# Side-chain preferences of a minibinder against a bacterial transcriptional regulator

A lone tryptophan, the only one in the target sequence, marked the site on this bacterial transcriptional regulator. It lay on a strand beside a helix bearing methionines and basic residues, and an 87-residue helical minibinder extended across both. All structures and binding changes described here were computed, and none was measured.

Target sequence: MTTLKVGIAEPEEMKARSMRIGRGEEKPAPGEPTVWFASTESFARLLSASNRELLRIIHEQKPGSLDELARITGRATPNVSRTLKKMESFGLVRMEKGQGLKLVPKVIHDRVELVLPLIEPRKSKGTRK

Starting binder sequence: SEKEYVEALFDALLALFRDDEEFVERVKRERKIFREKKLTKMKELTSDFFKRAVEAFALSAFALSEDDPEFREKVERFREKKREFEQ

A model of the two together, with the target as the first chain:
């Protein structure tokens, strides 16, 4: 049982942070999110009610293939595959080899925690107050 | 192979830093070392610059790839090669 901690940061800000880290001017803080969405809209789309139900089915019914998962959920197999690959890129799902050459999805985390500052302390994390 | 995913990592780093000529040249120097010494494992690259570049990549890969098709292509290839190595 684990929690994925996620944050929101604009691509421009993440590019600038990447440069500072590469220059040695900044180091990622312990405990900060390890996964960053470009917007709250992106976050909401990937973790929609429909996609959360998909994760629940993967965890509870343990489908042995993408085709089986597509059948259970009533989705077309290409759409399921596309969604799962996106979830894998964000660390929500792992694709493993099963019987034959089938890819088997596994849920990695059972919770997502969104860290979303509303009053902008964006220049300093964990060093103020 | 691990060599293949390290090469894909270099491609992603070059895309990430492509607008900064100095970082691009430093990444190329690390890749030259990797190739000339015939290294096959990421841990054999020990420079502080390389470690910081990998940290920057790990932090940014998700957010930047949504709006940057060139970077996204390299990130997706890196993940594919990493998965192949790990399985």
């Amino acid at each position: 049982m684990t929690t994925l901690k996620v944050g929101i940061a604009e691509p421009e800000e993440m590019k600038a942070r990447s440069m500072r880290i590469g220059r040695g001017e900044e180091k990622p803080a312990p405990g900060e999110p390890t996964v960053w969405f470009a917007s709250t809209e992106s976050f909401a789309r990937l973790l929609s009610a429909s996609n959360r139900e998909l994760l629940r089915i993967i965890h509870e019914q343990k489908p042995g293939s993408l085709d089986e998962l597509a059948r259970i959920t009533g989705r077309a197999t290409p759409n399921v595959s596309r969604t799962l690959k996106k979830m894998e890129s964000f660390g929500l799902v792992r694709m493993e080899k099963g019987q034959g050459l089938k890819l088997v999805p596994k849920v990695i985390h059972d919770r997502v925690e969104l860290v979303l500052p509303l009053i902008e302390p964006r220049k300093s994390k964990g060093t103020r107050k | 192979s691990e060599k293949e995913y390290v090469e894909a990592l270099f491609d992603a780093l070059l895309a990430l830093f492509r607008d900064d000529e100095e970082f691009v040249e430093r990444v190329k120097r690390e890749r030259k070392i990797f190739r000339e010494k015939k290294l096959t494992k990421m841990k054999e690259l020990t420079s502080d610059f390389f470690k910081r570049a990998v940290e920057a990549f790990a932090l940014s890969a998700f957010a930047l790839s949504e709006d940057d098709p060139e970077f996204r292509e390299k990130v997706e290839r890196f993940r594919e090669k990493k998965r192949e190595f790990e399985q």

Each mutant was made from the best design so far and compared with it. Substitutions always refer to the binder.

## The target helix and the adjoining strand

The first mutant, Leu16→Arg + Phe49→Tyr, altered residues in binder helices 1 and 3 that only grazed target Lys15 and Gly22, respectively. The predicted effect was strongly negative, and no reliable bound arrangement emerged. An arginine near target Lys15 may have been repelled, or the added polarity may have disturbed the binder's own packing.

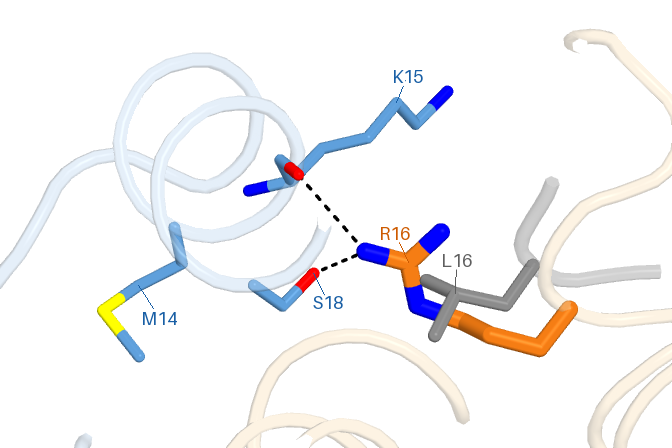
Leu16→Arg near target Met14, Lys15 and Ser18, with the old side chain in gray, the new one in orange and target residues in blue. Here and below, any dashes link polar atoms that lie close in one sampled model; the description keeps to bonds found in a majority of the models.

Leu59→Ile changed a helix 3 residue that rested against target Met14, Arg17 and the tryptophan, Trp36. It was predicted to be neutral and was not retained. Isoleucine kept target Met14 and Trp36 while exchanging Arg17 for Ile21, suggesting that this hydrophobic patch accepted either branching pattern.

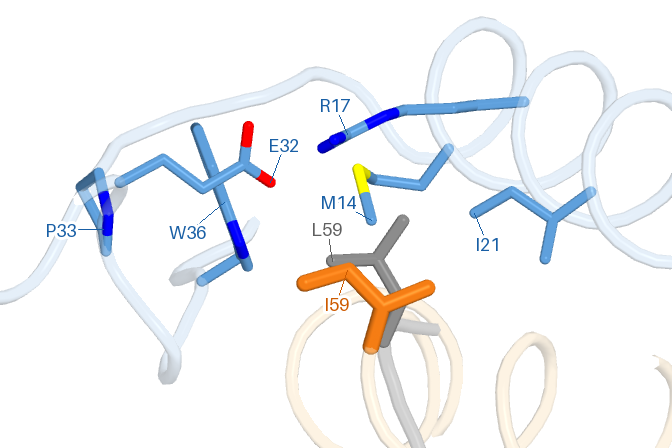
Leu59→Ile among target Met14, Arg17, Ile21 and Trp36.

Phe23→Leu + Ala56→Lys + Ala63→Ser involved binder helices 2 and 3. The phenylalanine had covered target Met19, Gly22 and Arg23, while binder Ala56 met target Ser18 and Ile21, and binder Ala63 met target Met14 and Trp36. Predicted binding was weaker. Leucine preserved the phenylalanine's contacts, but the lysine approached the like charge of target Arg17, and the serine lost target Met14. Charge and polarity at these close-packed alanine positions were the likely liabilities.

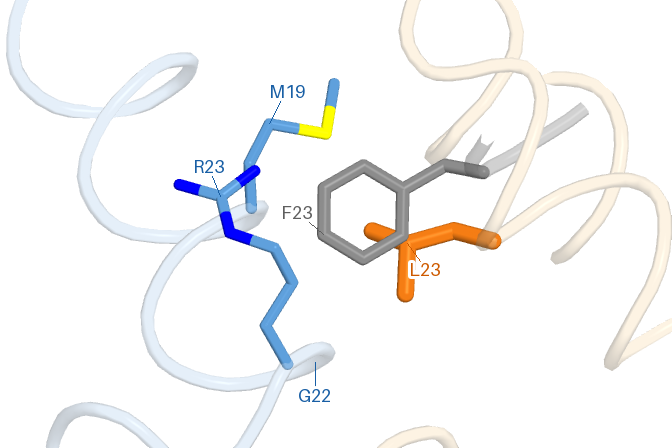
Phe23→Leu beside target Met19, Gly22 and Arg23.

Phe23→Val + Lys38→Asp + Leu59→Ile revisited the residues over target Met19 and Trp36 and changed a loop lysine with no lasting target contact. The calculation showed no clear preference, so the starting design remained in place. Valine merely brushed target Arg23, and isoleucine touched target Met14, Arg17 and Ile21. Gains elsewhere, including a salt bridge from binder Glu66 to target Lys86, may have offset the lost packing.

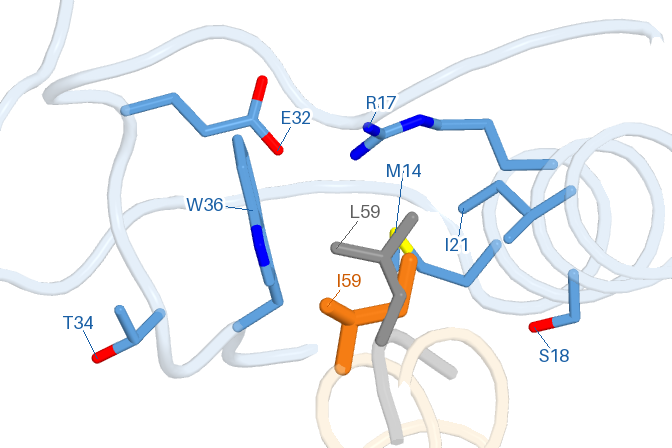
Leu59→Ile with nearby target residues, including Met14, Arg17, Ile21 and Trp36.

Phe23→Leu was then made alone, at the position facing target Met19, Gly22 and Arg23. It was expected to enhance affinity, and this mutant became the best design so far. Leucine kept the same partners, while binder Arg83 gained target Met95 and binder Arg52 lost its packing against target Gly22. These contacts did not readily explain the gain, but the result pointed to the alanine substitutions as the burden in the earlier combination.

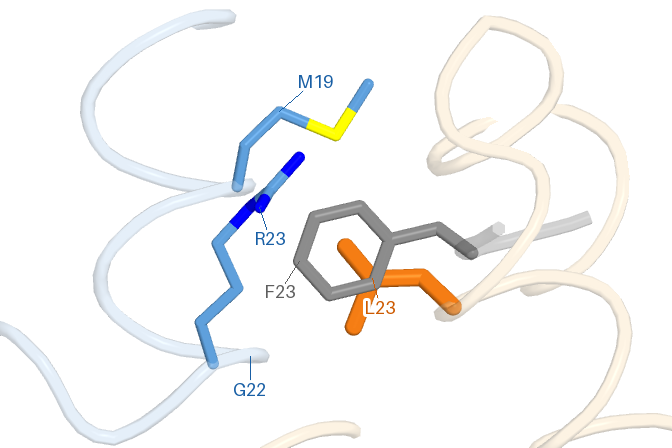
Phe23→Leu facing target Met19, Gly22 and Arg23.

## Binder helix 3 and its flanks

In Leu23→Ala + Arg52→His, the leucine over target Met19, Gly22 and Arg23 was replaced together with a helix 3 arginine that hydrogen-bonded to the backbone of target Gly22 and lay against Gly24. The pair was disfavored by the calculation. Alanine no longer reached the target consistently, and histidine touched both glycines without the hydrogen bond. Either loss could have been responsible.

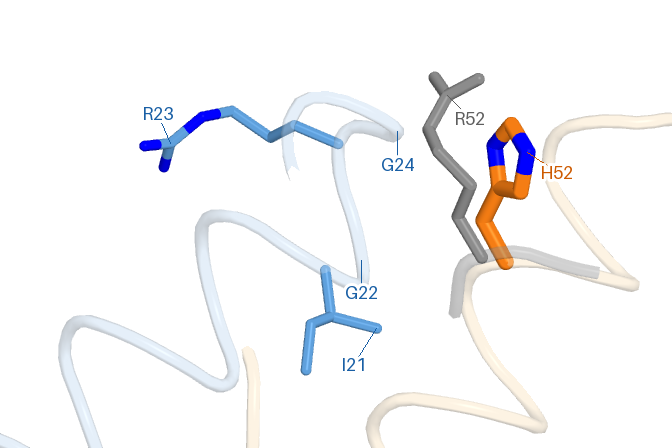
Arg52→His beside target Ile21, Gly22, Arg23 and Gly24.

Asp67→Ser + Glu76→Ala removed an acidic group next to target Pro11 and another, in helix 4, that had no stable target partner. The predicted effect was negligible, and neither substitution was kept. Serine still touched target Pro11, although binder Ser60 lost its hydrogen bond to target Ser18. Neither charge appeared important for recognition.

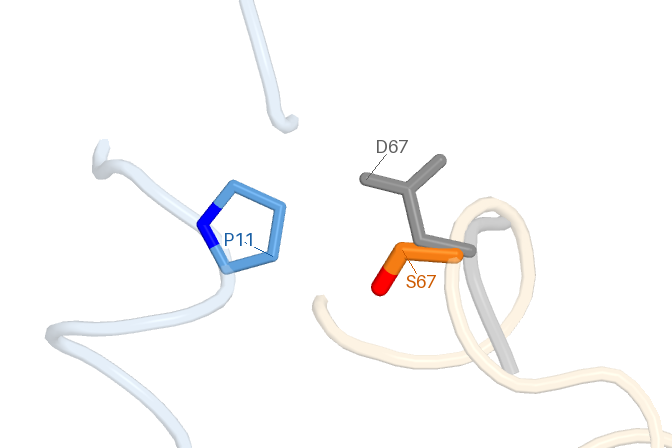
Asp67→Ser next to target Pro11.

Arg52→Phe + Leu59→Met replaced the arginine bonded to target Gly22 and the leucine lying on target Met14 and Trp36. This mutant was predicted to be highly deleterious. Methionine extended its contacts to target Arg17, Ile21 and Pro28, whereas phenylalanine lay over target Gly22 and Gly24 with no side-chain donor to offer. Loss of the backbone hydrogen bond was a plausible cause, though the methionine could also have contributed.

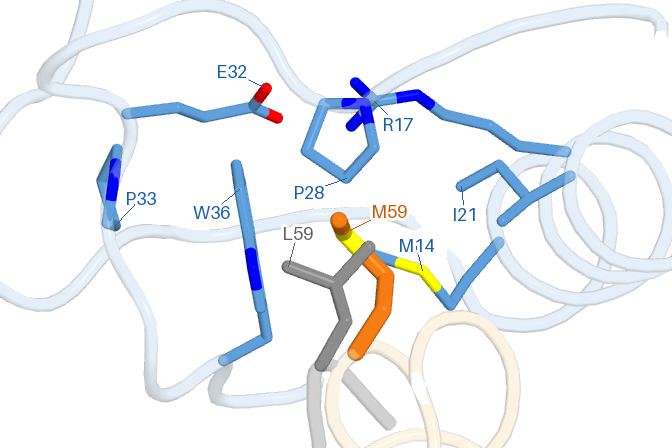
Leu59→Met among target Met14, Arg17, Ile21, Pro28 and Trp36.

Phe49→Tyr + Leu59→Trp + Ser60→Gln enlarged helix 3 residues that had, respectively, skimmed target Gly22, rested on Met14 and Trp36, and hydrogen-bonded to Ser18. The combination was expected to reduce affinity. Tryptophan spread across the patch and hydrogen-bonded to target Glu32, but tyrosine made no persistent contact, and glutamine touched target Met14 and Ser18 without the serine's bond. The extra bulk may have kept the helix from seating well, despite its broader contacts.

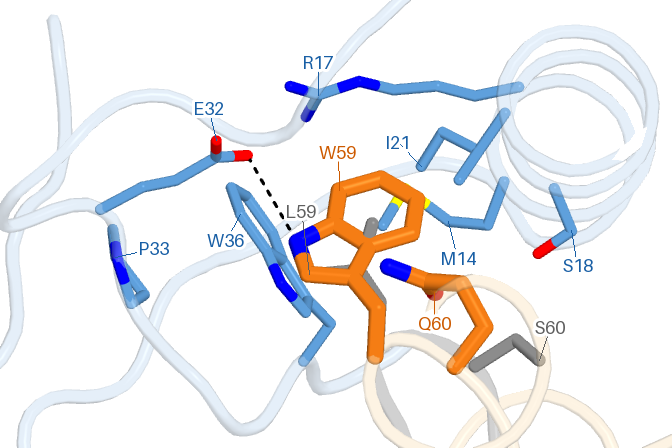
Leu59→Trp + Ser60→Gln near target Met14, Ser18, Glu32 and Trp36.

## The surface around target Met19 and Gly22

Phe17→Ala removed a helix 1 ring that packed against target Met19. Predicted binding was much weaker. Alanine scarcely reached the methionine, and other contacts disappeared, including binder Leu23 against target Gly22 and the bond from binder Ser60 to target Ser18. Because the substitution stood alone, it suggested that a large side chain here both covered the methionine and supported the surrounding interface.

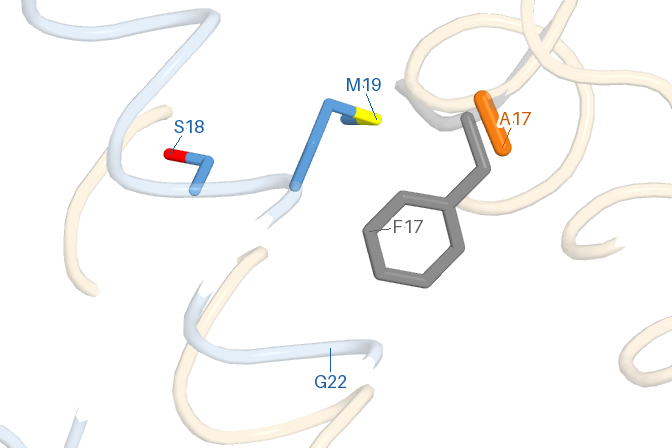
Phe17→Ala opposite target Ser18, Met19 and Gly22.

In the following loop, Asp19→Val replaced the salt-bridge partner of target Lys15. Predicted affinity was essentially unchanged, and the aspartate was retained. Valine made only glancing contact with target Met19. The salt bridge probably contributed little, as is common for ion pairs that compete with water.

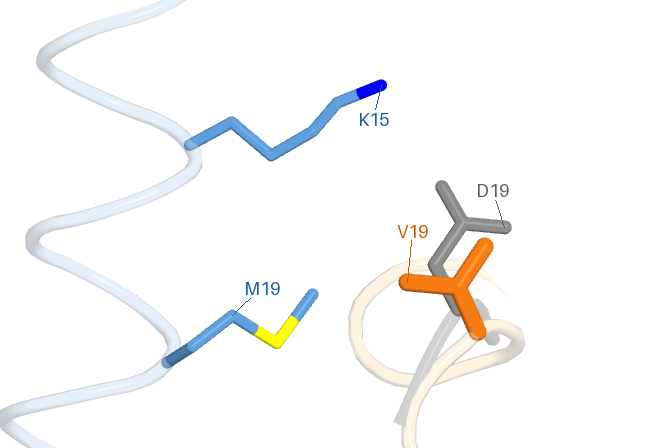
Asp19→Val near target Lys15 and Met19.

Asp20→Gln + Leu23→Glu changed a loop aspartate that touched target Met19 and paired with target Arg23, along with the leucine covering the same stretch. The calculation strongly disfavored this mutant and could not place it on the target with confidence. A carboxylate at a hydrophobic contact would be costly to desolvate, but that cost could not be separated from removal of the aspartate's salt bridge.

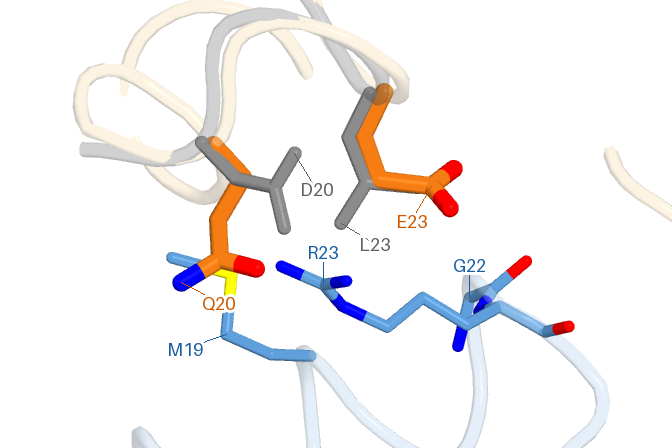
Asp20→Gln + Leu23→Glu, laid onto the earlier design's pose, with target Met19, Gly22 and Arg23.

Phe17→Trp + Glu66→Phe enlarged the ring on target Met19 and replaced a helix 3 glutamate that hydrogen-bonded to target Ser42. The predicted effect was positive, and both substitutions joined binder Leu23 in the best design so far. Tryptophan covered target Ser18, Met19 and Gly22 and hydrogen-bonded to Ser18, which lost its bond to binder Ser60. The new phenylalanine lay against target Lys86 and Phe90. A benefit from the larger ring at position 17 would agree with the alanine result, although neither substitution was tested alone.

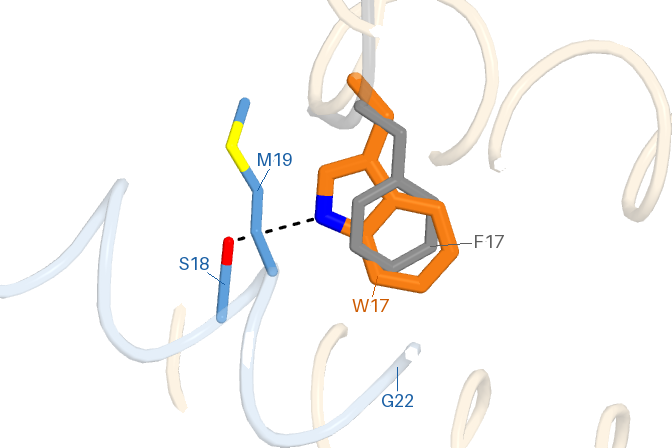
Phe17→Trp opposite target Ser18, Met19 and Gly22.

Leu16→Pro + Arg52→Pro + Ser60→Glu altered a leucine lightly touching target Lys15, Ser18 and Met19, the arginine bonded to target Gly22, and a serine grazing target Ser18. It was expected to reduce affinity sharply, and no dependable complex was obtained. Proline lacks the amide hydrogen needed within a helix, so distortion of binder helices 1 and 3 was a likely cause, perhaps compounded by the new charge.

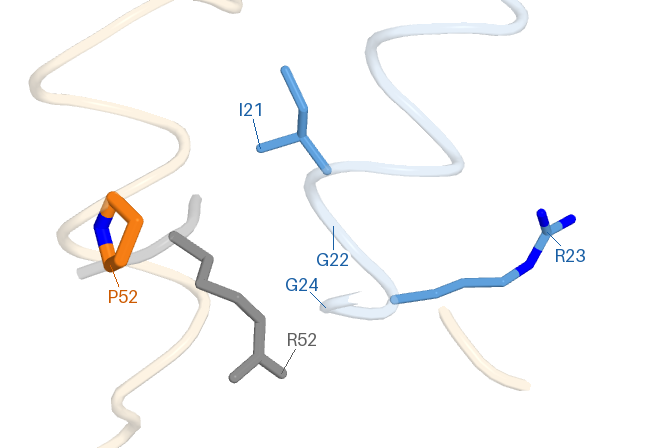
Arg52→Pro beside target Ile21, Gly22, Arg23 and Gly24.

## Binder helix 3 toward target Ser89 and Phe90

Phe62→Asn + Leu64→Val + Phe66→Glu changed the C-terminal part of helix 3. Binder Phe62 had contacted target Val35, Ser89, Phe90 and Gly91 and shared a backbone hydrogen bond with Trp36. Binder Leu64 had touched target Pro11, Met14 and Lys15, and binder Phe66 had met target Lys86 and Phe90. Predicted binding was much stronger, making this the best design so far.

Asparagine hydrogen-bonded to the backbone of target Ser89 while still touching Phe90, and valine kept target Met14 and Lys15. The restored glutamate regained target Ser42 and touched Ala38, while binder Ala63 shifted from target Trp36 to Ala38. Less bulk and well-placed polar groups may have let the helix settle more closely, but the individual contributions remained unresolved.

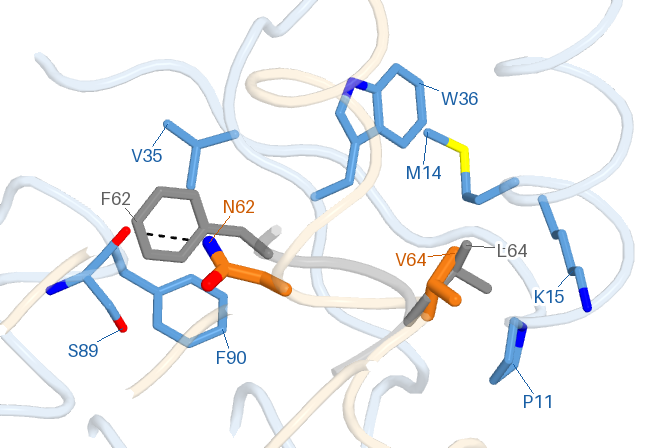
Phe62→Asn + Leu64→Val, with the old binder laid onto the new pose, near target Met14, Lys15, Trp36, Ser89 and Phe90.

Arg52→His + Glu55→Arg + Asn62→Gln replaced the arginine now bonded to the backbone of target Ile21 and Gly22, a glutamate against target Pro28, and the asparagine bonded to target Ser89. The mutant was predicted to be deleterious. Histidine again lay on the target glycines without hydrogen bonding, and the new arginine touched target Ile21 and Pro28. Glutamine contacted target Val35 and Phe90 and bonded to Ser89, though no longer to its backbone. The loss of backbone bonds at both ends of this stretch may have outweighed a new salt bridge from binder Glu22 to target Arg23.

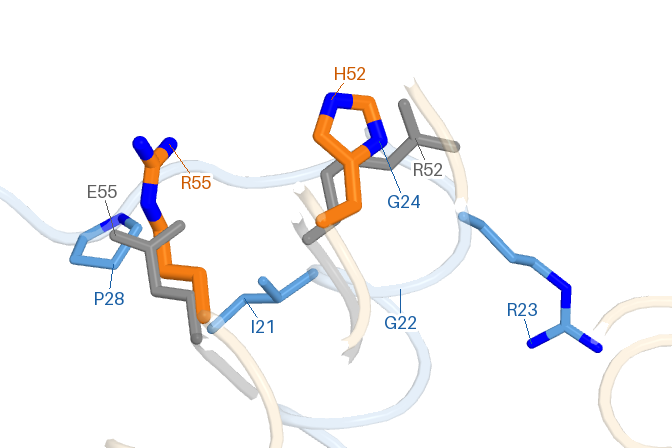
Arg52→His + Glu55→Arg near target Ile21, Gly22, Gly24 and Pro28.

Glu55→Arg + Asn62→Leu + Asp67→Val changed the partners of target Pro28, of Ser89 and Phe90, and of Pro11, respectively. The predicted effect was negative. Each new side chain touched the same target residues, but leucine could not form the asparagine's hydrogen bond. That loss offered one explanation. Another was binder Arg55, shared with the preceding mutant, which brought positive charge toward an already basic target helix.

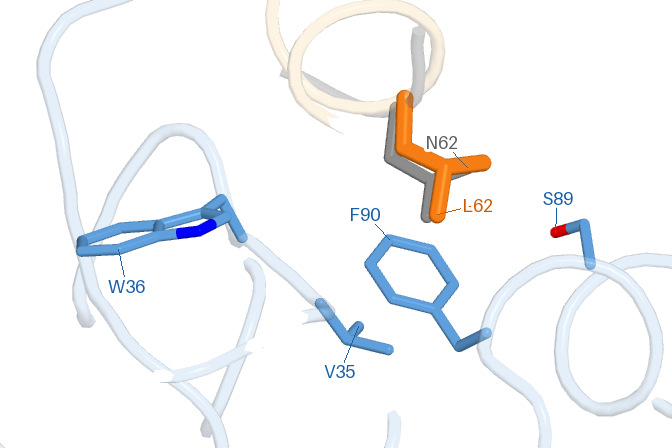
Asn62→Leu among target Val35, Trp36, Ser89 and Phe90.

## The interface as a whole

The best design overall carried Phe17→Trp + Phe23→Leu + Phe62→Asn + Leu64→Val, with position 66 returned to its original glutamate. Its interface was modelled with confidence, and its predicted binding was much stronger than that of the starting design.

Final binder sequence: SEKEYVEALFDALLALWRDDEELVERVKRERKIFREKKLTKMKELTSDFFKRAVEAFALSANAVSEDDPEFREKVERFREKKREFEQ

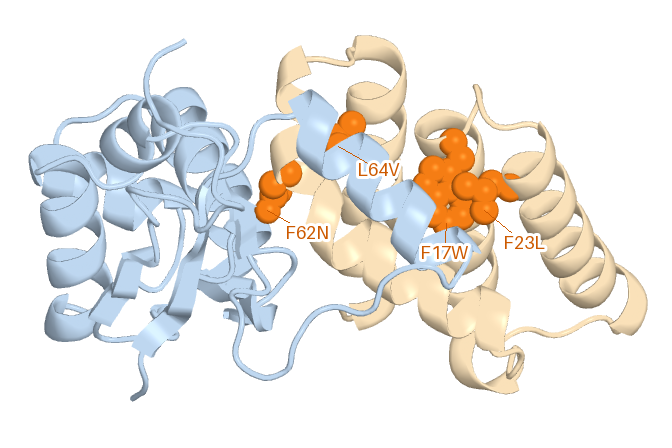
The whole final complex, with the target in pale blue, the binder in pale orange and side chains that differ from the start as orange spheres.

Over target Ser18, Met19 and Gly22, the predictions favored a large aromatic residue at binder position 17, accompanied by leucine at 23. These positions had the clearest support from single substitutions. Along binder helix 3, the preferred arrangement had Arg52 bonding to the backbone of target Ile21 and Gly22, small residues at 56, 60 and 63, and leucine or isoleucine at 59 against target Met14 and Trp36. Binder Asn62, Val64 and Glu66 were favored as a group, with hydrogen bonds to target Ser89 and Ser42. The charges at binder positions 19, 67 and 76 appeared dispensable.

The calculations argued directly against reducing binder position 17 to alanine. On the less certain evidence of combined substitutions, they also disfavored proline in the contacting helices, charge at 16 or 23, basic residues at 55 or 56, added bulk at 59 and 60, and replacements at 52 or 62 that gave up hydrogen bonds to the target backbone.